Target, ribosomal processing cysteine protease Prp: MIQVKLTKEKNKTTITARGHAQYSVKGSDIVCASFSTLLTHTVNNCTDVAVKDERGLFTAKFEDVNSIGNQTMLKAFENTVNQLAEQYGKYITVEEVSL

Starting minibinder: SSKEKMTAEEAVKAAKKAAEEAKKNGDYESFYKSAKDILEKLEKSDDGNYYLAAAITLFLKMFRYLKEKLSKEQLDKVMDSFVSTLEKFKEKYS

Predicted complex (target, then binder):
Amino acid sequence: MIQVKLTKEKNKTTITARGHAQYSVKGSDIVCASFSTLLTHTVNNCTDVAVKDERGLFTAKFEDVNSIGNQTMLKAFENTVNQLAEQYGKYITVEEVSL
Amino acid sequence: SSKEKMTAEEAVKAAKKAAEEAKKNGDYESFYKSAKDILEKLEKSDDGNYYLAAAITLFLKMFRYLKEKLSKEQLDKVMDSFVSTLEKFKEKYS
Repeated sequence: MIQVKLTKEKNKTTITARGHAQYSVKGSDIVCASFSTLLTHTVNNCTDVAVKDERGLFTAKFEDVNSIGNQTMLKAFENTVNQLAEQYGKYITVEEVSL
Repeated sequence: SSKEKMTAEEAVKAAKKAAEEAKKNGDYESFYKSAKDILEKLEKSDDGNYYLAAAITLFLKMFRYLKEKLSKEQLDKVMDSFVSTLEKFKEKYS
């Protein structure tokens, strides 16, 4: 199961992702590939993003959430990952936290 | 007979070509339609590249939203980044 957390602060947004990224289970592999595409695309099309990937915990910190480009990409990510979690609730969950 | 299937390699090449034409013409609806056609043909393929199909499906959901919000310059970069992501996934999951 992929566990996604969106943490929104005044000037920052953090995406964290942890989970079972095994490519040997077909159904799980499809959800993992879909989420990895969504996450990679979002990160690669934003500016001022710090990325850390350690011990199966991926973290992307977006330092410029007032950029229209970054706001748009992050909203698209949020909407899309929520749709993915609604369709594949056995394989991915999303928690949203506002500080 | 008509070509009704695509391999992963053909799908990536077709996506790259569609992105180049869309950037030239500023026609992002054309890119969207081309990507849907690529997905349909890829899903019929015997090579079973379901990972690439899932990636395209999710990108199409994002792109419908993004094309209403982003500038031409930003959308051109988004399409290029998508094609690069597909190339990487083809290599990793083929």

All structures and binding outcomes described here were predicted by computation, and none was measured.

## Design 1: positions 51, 54 and 92

The first design carried p.Tyr51Arg + p.Ala54Glu + p.Lys92Thr. On binder helix 3, Tyr51 had hydrogen-bonded to target Asp29 and rested against it and Ile30, while Ala54 grazed target Ile30 and Ser34. Lys92, on helix 4, had just reached target Tyr23.

The predicted effect was neutral, and the starting sequence remained the baseline. The new side chains could not be placed reliably, so contacts offered no explanation.

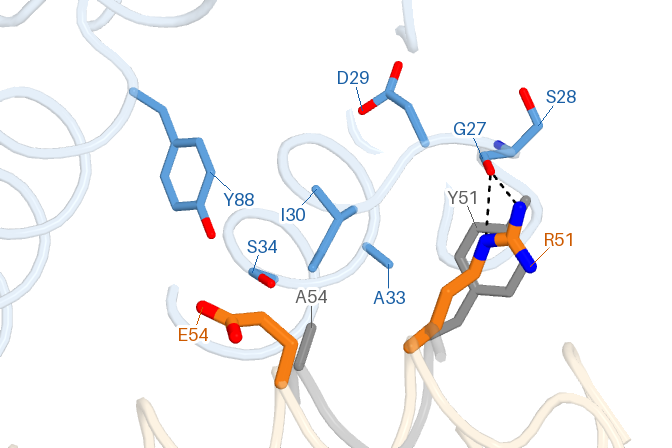
The changes p.Tyr51Arg + p.Ala54Glu near target Asp29, Ile30 and Ser34, with old side chains gray, new ones orange and target residues blue. Here and below, any dashes link polar atoms that lie close in one sampled model; only those that persist from model to model count as bonds in the text.

## Design 2: positions 51, 58 and 65

All of p.Tyr51Trp + p.Leu58Lys + p.Tyr65Arg fell on helix 3. Besides the Tyr51 bond to target Asp29, they involved Leu58, which had lain against target Ser34 and Thr80, and Tyr65, which had covered target Thr72, Lys75 and Ala76.

The result was a predicted loss, and the changes were dropped. The binding geometry was uncertain. Removing a hydrogen-bonding hydroxyl or bringing charges into packed sites could have been responsible.

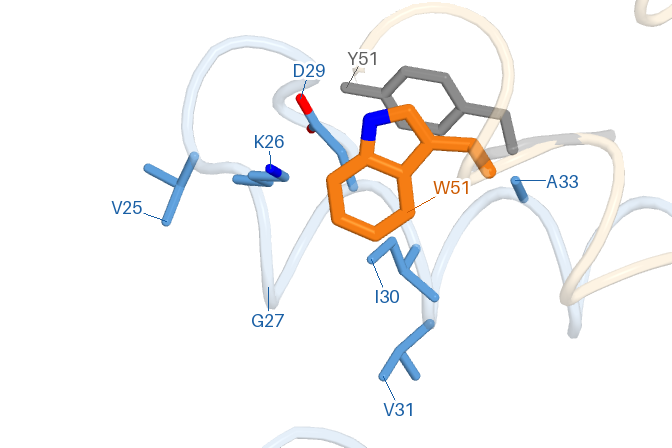
The change p.Tyr51Trp, overlaid on the baseline pose, near target Asp29, Ile30 and Ala33.

## Design 3: positions 65, 77 and 89

Next came p.Tyr65Ala + p.Lys77His + p.Phe89Lys. Binder Tyr65 had spanned target Thr72, Lys75 and Ala76. On helix 4, Lys77 had brushed target Asn45, and Phe89 had sat on target Ala33 and Thr37.

This combination was expected to reduce affinity and was set aside. No dependable pose emerged, though giving up two aromatic packing surfaces was a plausible cause.

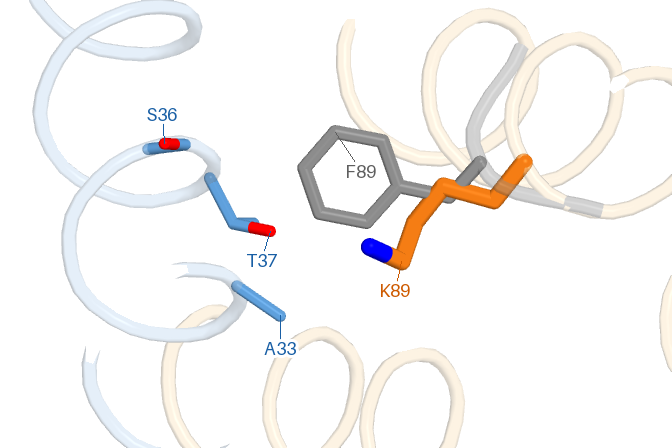
The change p.Phe89Lys, overlaid on the baseline pose, beside target Ala33, Ser36 and Thr37.

## Design 4: position 74

The single change p.Gln74Arg replaced a helix 4 glutamine in faint contact with target Gly69.

Predicted affinity stayed about level, so the baseline stood. Arginine packed against target Gly69 and hydrogen-bonded to the backbone of target Asn45. The cost of restraining such a flexible side chain may have offset the new bond.

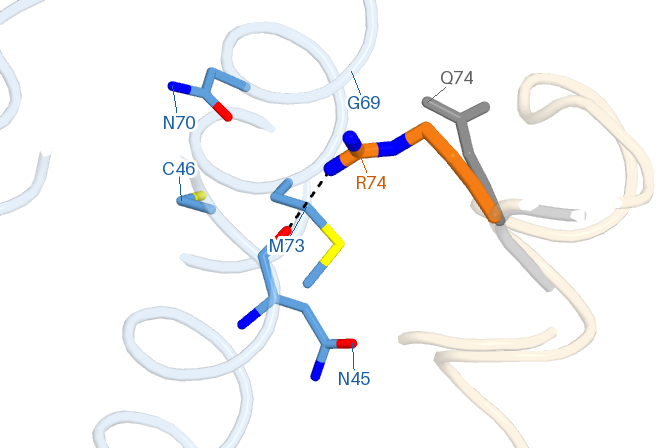
The change p.Gln74Arg with target Asn45 and Gly69.

## Design 5: position 61

On helix 3, p.Lys61Met removed the charge from a residue that had only skimmed target Thr80 and Gln83.

There was no clear predicted gain or loss, and lysine stayed. Methionine's placement was unresolved, but the outcome suggested that the charge mattered little in this background.

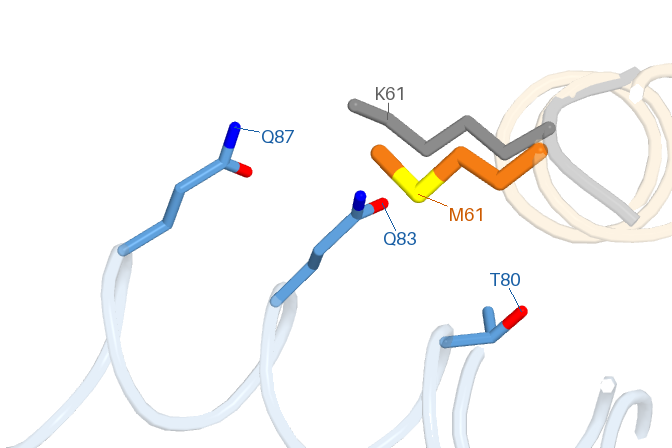
The change p.Lys61Met near target Thr80, Gln83 and Gln87.

## Design 6: positions 69 and 78

This design paired p.Lys69His + p.Val78Ser. Lys69, at the end of helix 3, had leaned on target Thr72, and Val78, on helix 4, had pressed against target His41 and Asn45.

The predicted effect was positive, and both changes entered the baseline. Binder His69 kept only a light touch on target Thr72, whereas Ser78 made hydrogen bonds with target His41, one involving backbone. A small hydroxyl probably suited the polar imidazole better than valine's methyl groups had, although the two changes were not separated here.

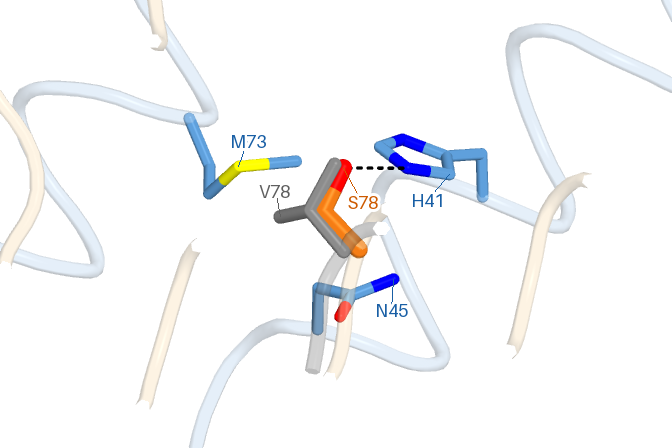
The change p.Val78Ser among target His41, Asn45 and Met73.

## Design 7: position 89

With p.Phe89Ala, a methyl group replaced the helix 4 ring that had rested on target Ala33.

A predicted loss followed, and phenylalanine was retained. The new pose was uncertain, but alanine was presumably too short to cover this small nonpolar patch. That reading also fitted design 3, which had lacked the same ring.

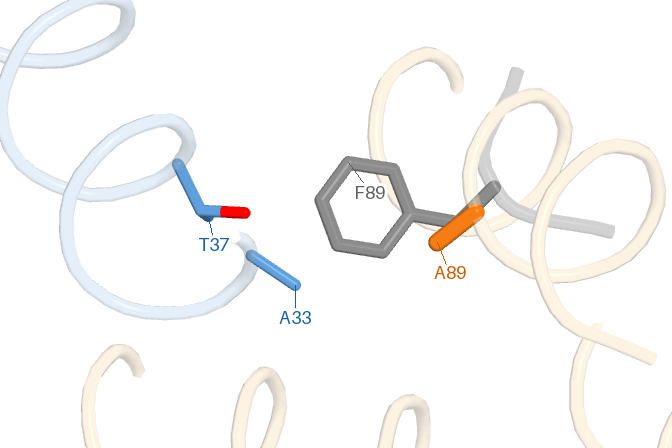
The change p.Phe89Ala opposite target Ala33 and Thr37.

## Design 8: positions 7, 50 and 85

The changes were p.Thr7Ser + p.Tyr50Lys + p.Thr85Glu. Thr7, in a binder loop, had made no lasting target contact. Tyr50 on helix 3 had lain against target Lys26, and Thr85 on helix 4 had grazed target Thr37.

Together they were expected to enhance affinity, and all three were carried forward. Ser7 still had no stable contact, Lys50 met target Ile30, and Glu85 both packed against and hydrogen-bonded to target His41. Binder Tyr51 and Tyr93 also picked up bonds to target Asp29 and Tyr23, respectively. Glutamate's reach and ability to accept hydrogen bonds offered a likely explanation, but this design alone could not assign credit.

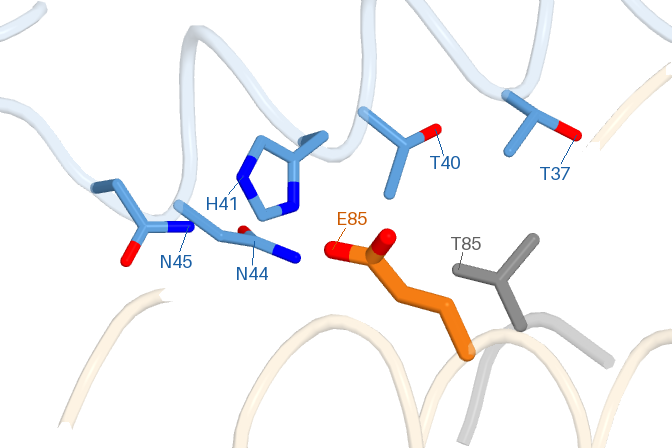
The change p.Thr85Glu with target Thr37, Thr40, His41 and Asn44.

## Design 9: positions 50, 66 and 74

In p.Lys50Tyr + p.Leu66Val + p.Gln74Asn, one residue reverted and two were shortened. On helix 3, Lys50 had contacted target Ile30, and Leu66 had nestled among target Thr72, Met73 and Ala76. Gln74 on helix 4 had just reached target Gly69.

The predicted loss was large, leaving the baseline in place. No reliable pose was found. Because Tyr50 had been present in earlier baselines and Gln74 was peripheral, the shorter, beta-branched Val66 was the leading suspect.

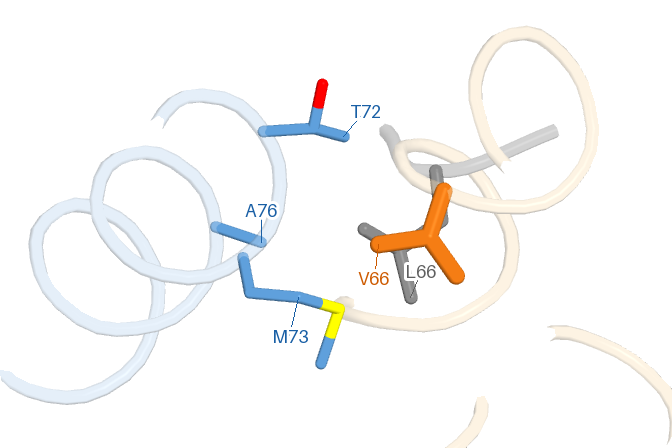
The change p.Leu66Val facing target Thr72, Met73 and Ala76.

## Design 10: position 85

The reversion p.Glu85Thr replaced the helix 4 glutamate that had packed against and hydrogen-bonded to target His41.

Its predicted effect was negative, so glutamate remained. Threonine settled on target Thr37 instead of His41, and contact with target Thr80 passed from binder Lys61 to Leu58. This isolated comparison supported a role for Glu85 in design 8, probably through its reach to the histidine.

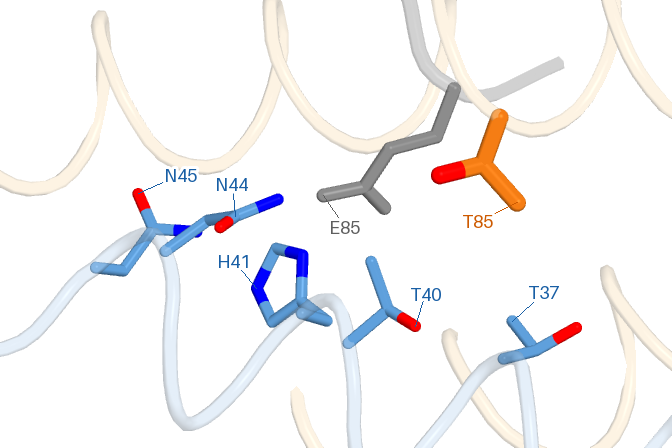
The change p.Glu85Thr near target Thr37 and His41.

## Design 11: position 55

On helix 3, p.Ala55Ile enlarged a side chain that had sat against target Thr37.

This brought a predicted gain and became the baseline. Isoleucine touched the same threonine, perhaps covering it more fully. Binder Leu58 added contacts with target Leu38 and Thr80, and His69 with target Thr72. Meanwhile, binder Tyr51, Lys61 and Met62 lost their respective contacts with target Ala33, Thr80 and Ala76, so a shift in the helix's seating may also have contributed.

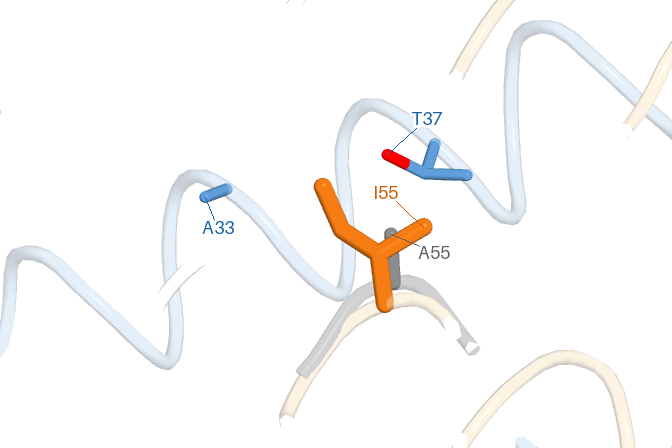
The change p.Ala55Ile beside target Ala33 and Thr37.

## Design 12: position 78

The change p.Ser78Thr added one methyl group to the helix 4 serine that had hydrogen-bonded to target His41.

It was expected to reduce affinity sharply and was not kept. Threonine touched the histidine without bonding to it, and binder Leu58 lost contact with target Leu84. Branching probably kept the hydroxyl from lining up. Valine, the original residue, shared that branched shape, which suggested that the site favored a small, unbranched polar group.

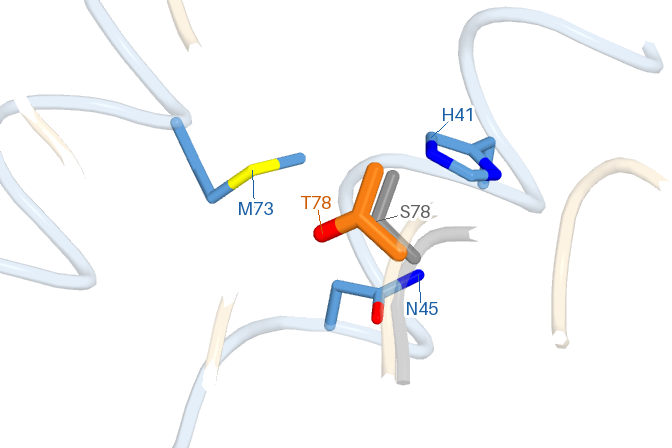
The change p.Ser78Thr with target His41, Asn45 and Met73.

## Design 13: positions 58, 77 and 93

This design combined p.Leu58Tyr + p.Lys77Phe + p.Tyr93His. Leu58 on helix 3 had been surrounded by target Ser34, Thr37, Leu38, Thr80 and Leu84. On helix 4, Lys77 and Tyr93 had lightly touched target Asn45 and Tyr23, respectively.

The predicted effect was strongly negative, and the baseline held. Tyr58 lay against target Ser34, Leu84 and Tyr88 and bonded to target Gln87. Phe77 met target Asn44, while His93 had no persistent partner. Binder Ile55 gained contact with target Ala33, but Ser81 lost its bond to target Asn45. The bulky Tyr58 may have wedged the helices out of position, although the other changes could have shared responsibility.

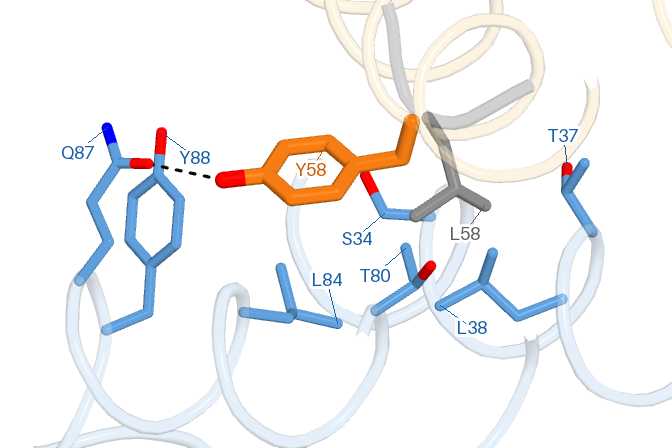
The change p.Leu58Tyr among target Ser34, Leu84, Gln87 and Tyr88.

## Design 14: positions 61, 70 and 92

Before p.Lys61His + p.Leu70Ile + p.Lys92Arg, Lys61 on helix 3 had skimmed target Thr80, Gln83 and Gln87. The binder loop residue Leu70 had rested on target Thr72, and Lys92 on helix 4 had brushed target Tyr23.

The set produced a predicted loss and was discarded. His61 packed against target Asn79, Thr80 and Gln83, bonding to the last two. Ile70 stayed on target Thr72, and Arg92 found no stable contact. Binder Met62 regained target Ala76, and Glu85 recovered its bond and packing with target His41, which had lapsed in the baseline. However, Tyr51 lost its bond to target Asp29, and Leu58 parted from target Leu38 and Leu84. Those losses may have outweighed the added bonds.

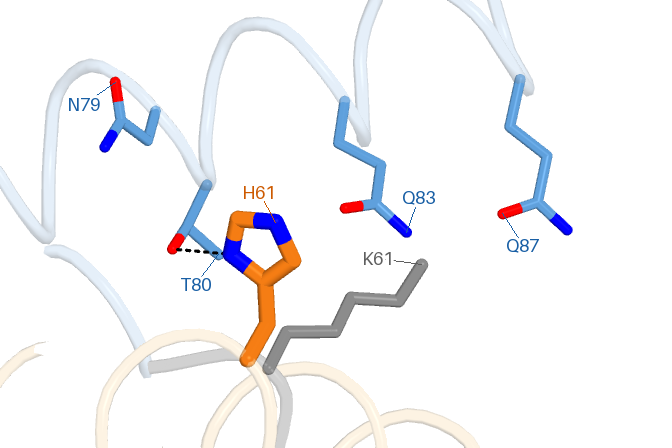
The change p.Lys61His near target Asn79, Thr80 and Gln83.

## Design 15: position 58

The change p.Leu58Ala trimmed the helix 3 leucine that had contacted target Ser34, Thr37, Leu38, Thr80 and Leu84.

Alanine was expected to enhance affinity and joined the baseline. It still touched target Ser34 and Leu38. Binder Lys61 now reached target Thr80, and Met62 added target Ala76 and Phe77, although Glu85 left target Thr37. Less bulk probably let helix 3 settle closer, consistent with the predicted losses for the combinations containing Lys58 or Tyr58.

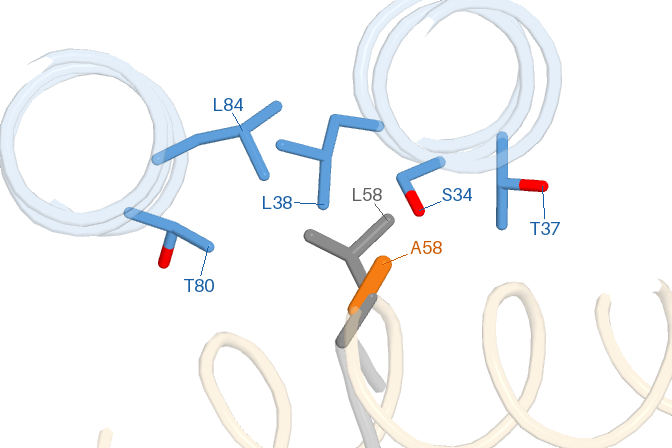
The change p.Leu58Ala with target Ser34, Leu38, Thr80 and Leu84.

## Design 16: position 62

One turn along helix 3, p.Met62Leu altered a residue lodged among target Leu38, His41, Ala76, Phe77 and Thr80.

The outcome was a predicted loss, so methionine stayed. Leucine preserved those contacts except the one with target Phe77. Methionine's longer, flexible chain apparently reached a nonpolar surface that the branched leucine could not.

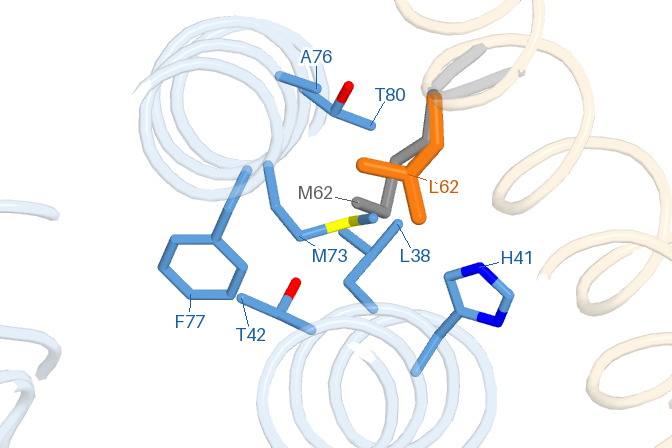
The change p.Met62Leu amid target Leu38, His41, Ala76, Phe77 and Thr80.

## Design 17: position 66

With p.Leu66Ala, the design shortened the helix 3 side chain that had fitted against target Thr72, Met73 and Ala76.

A large predicted loss resulted, and leucine was kept. Alanine only grazed target Thr72 and Met73 and no longer reached Ala76. The likely cause was an underfilled hydrophobic contact, which strengthened the suspicion about Val66 in design 9.

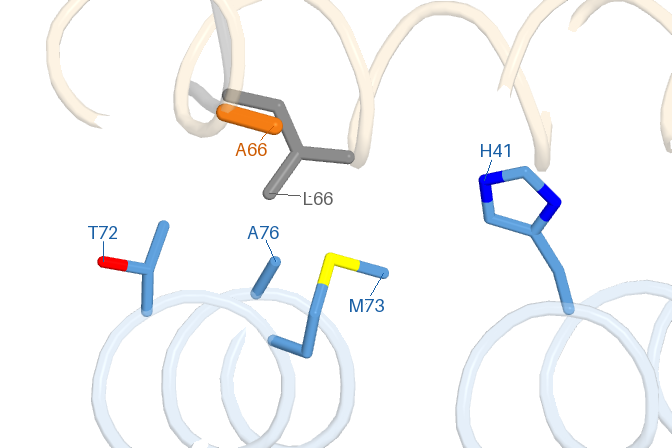
The change p.Leu66Ala opposite target Thr72, Met73 and Ala76.

## Design 18: position 55

The change p.Ile55Ser put a small polar residue on helix 3 where isoleucine had leaned on target Thr37.

The predicted effect was positive, and the design became the baseline. Serine hydrogen-bonded to target Thr37, binder Ala58 gained contact with that threonine, and Glu85 again packed against and bonded to target His41. Isoleucine had probably improved on alanine through packing, whereas serine could satisfy the threonine's hydroxyl. Its advantage was seen only with Ala58 already present.

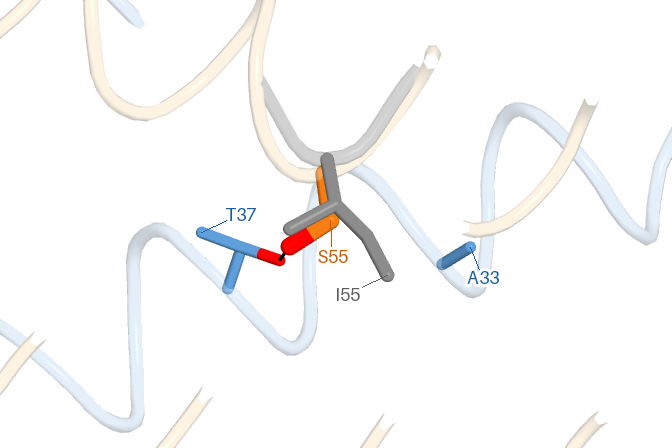
The change p.Ile55Ser beside target Ala33 and Thr37.

## What the predictions favored

Design 18 was the best overall, with a large predicted gain over the start. It carried p.Thr7Ser + p.Tyr50Lys + p.Ala55Ser + p.Leu58Ala + p.Lys69His + p.Val78Ser + p.Thr85Glu, of which the changes at 7, 50 and 69 were never examined alone.

Final minibinder: SSKEKMSAEEAVKAAKKAAEEAKKNGDYESFYKSAKDILEKLEKSDDGNKYLAASITAFLKMFRYLKEHLSKEQLDKSMDSFVSELEKFKEKYS

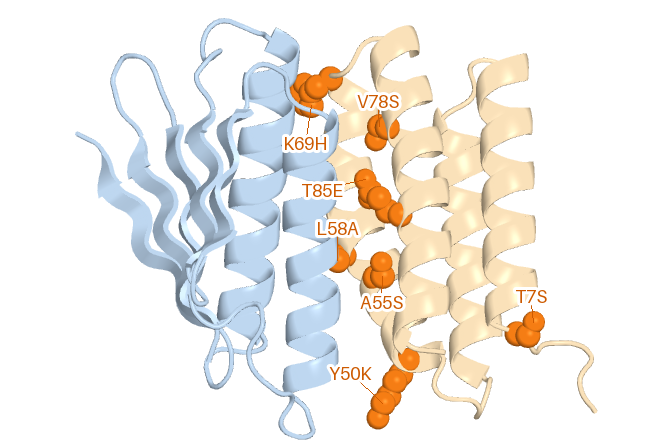
The whole final complex, with the target pale blue, the binder pale orange and side chains that differ from the start as orange spheres.

The predictions favored nonpolar side chains with enough reach at three binder positions: Met62 against target Leu38, Ala76, Phe77 and Thr80, Leu66 against target Thr72, Met73 and Ala76, and Phe89 over target Ala33. Position 58 did best with a small alanine. Binder Tyr51 at target Asp29, Phe59 at target His41 and Tyr65 across target Thr72, Lys75 and Ala76 also lined the interface, though their individual contributions were not established.

Along the target helix running through Thr37 and Asn45, the predictions favored polar partners of matching length. Small serines at binder positions 55 and 78 bonded to target Thr37 and His41, respectively, and the unchanged Ser81 bonded to target Asn45. The longer Glu85 reached both His41 and Asn44 of the target.

The predictions argued against shortening binder residues 62, 66, 85 or 89, branching at 78, and bulk at 58. Extra contacts at one residue did not reliably raise predicted affinity, and the favored side chain was often one that also let its neighbors fit.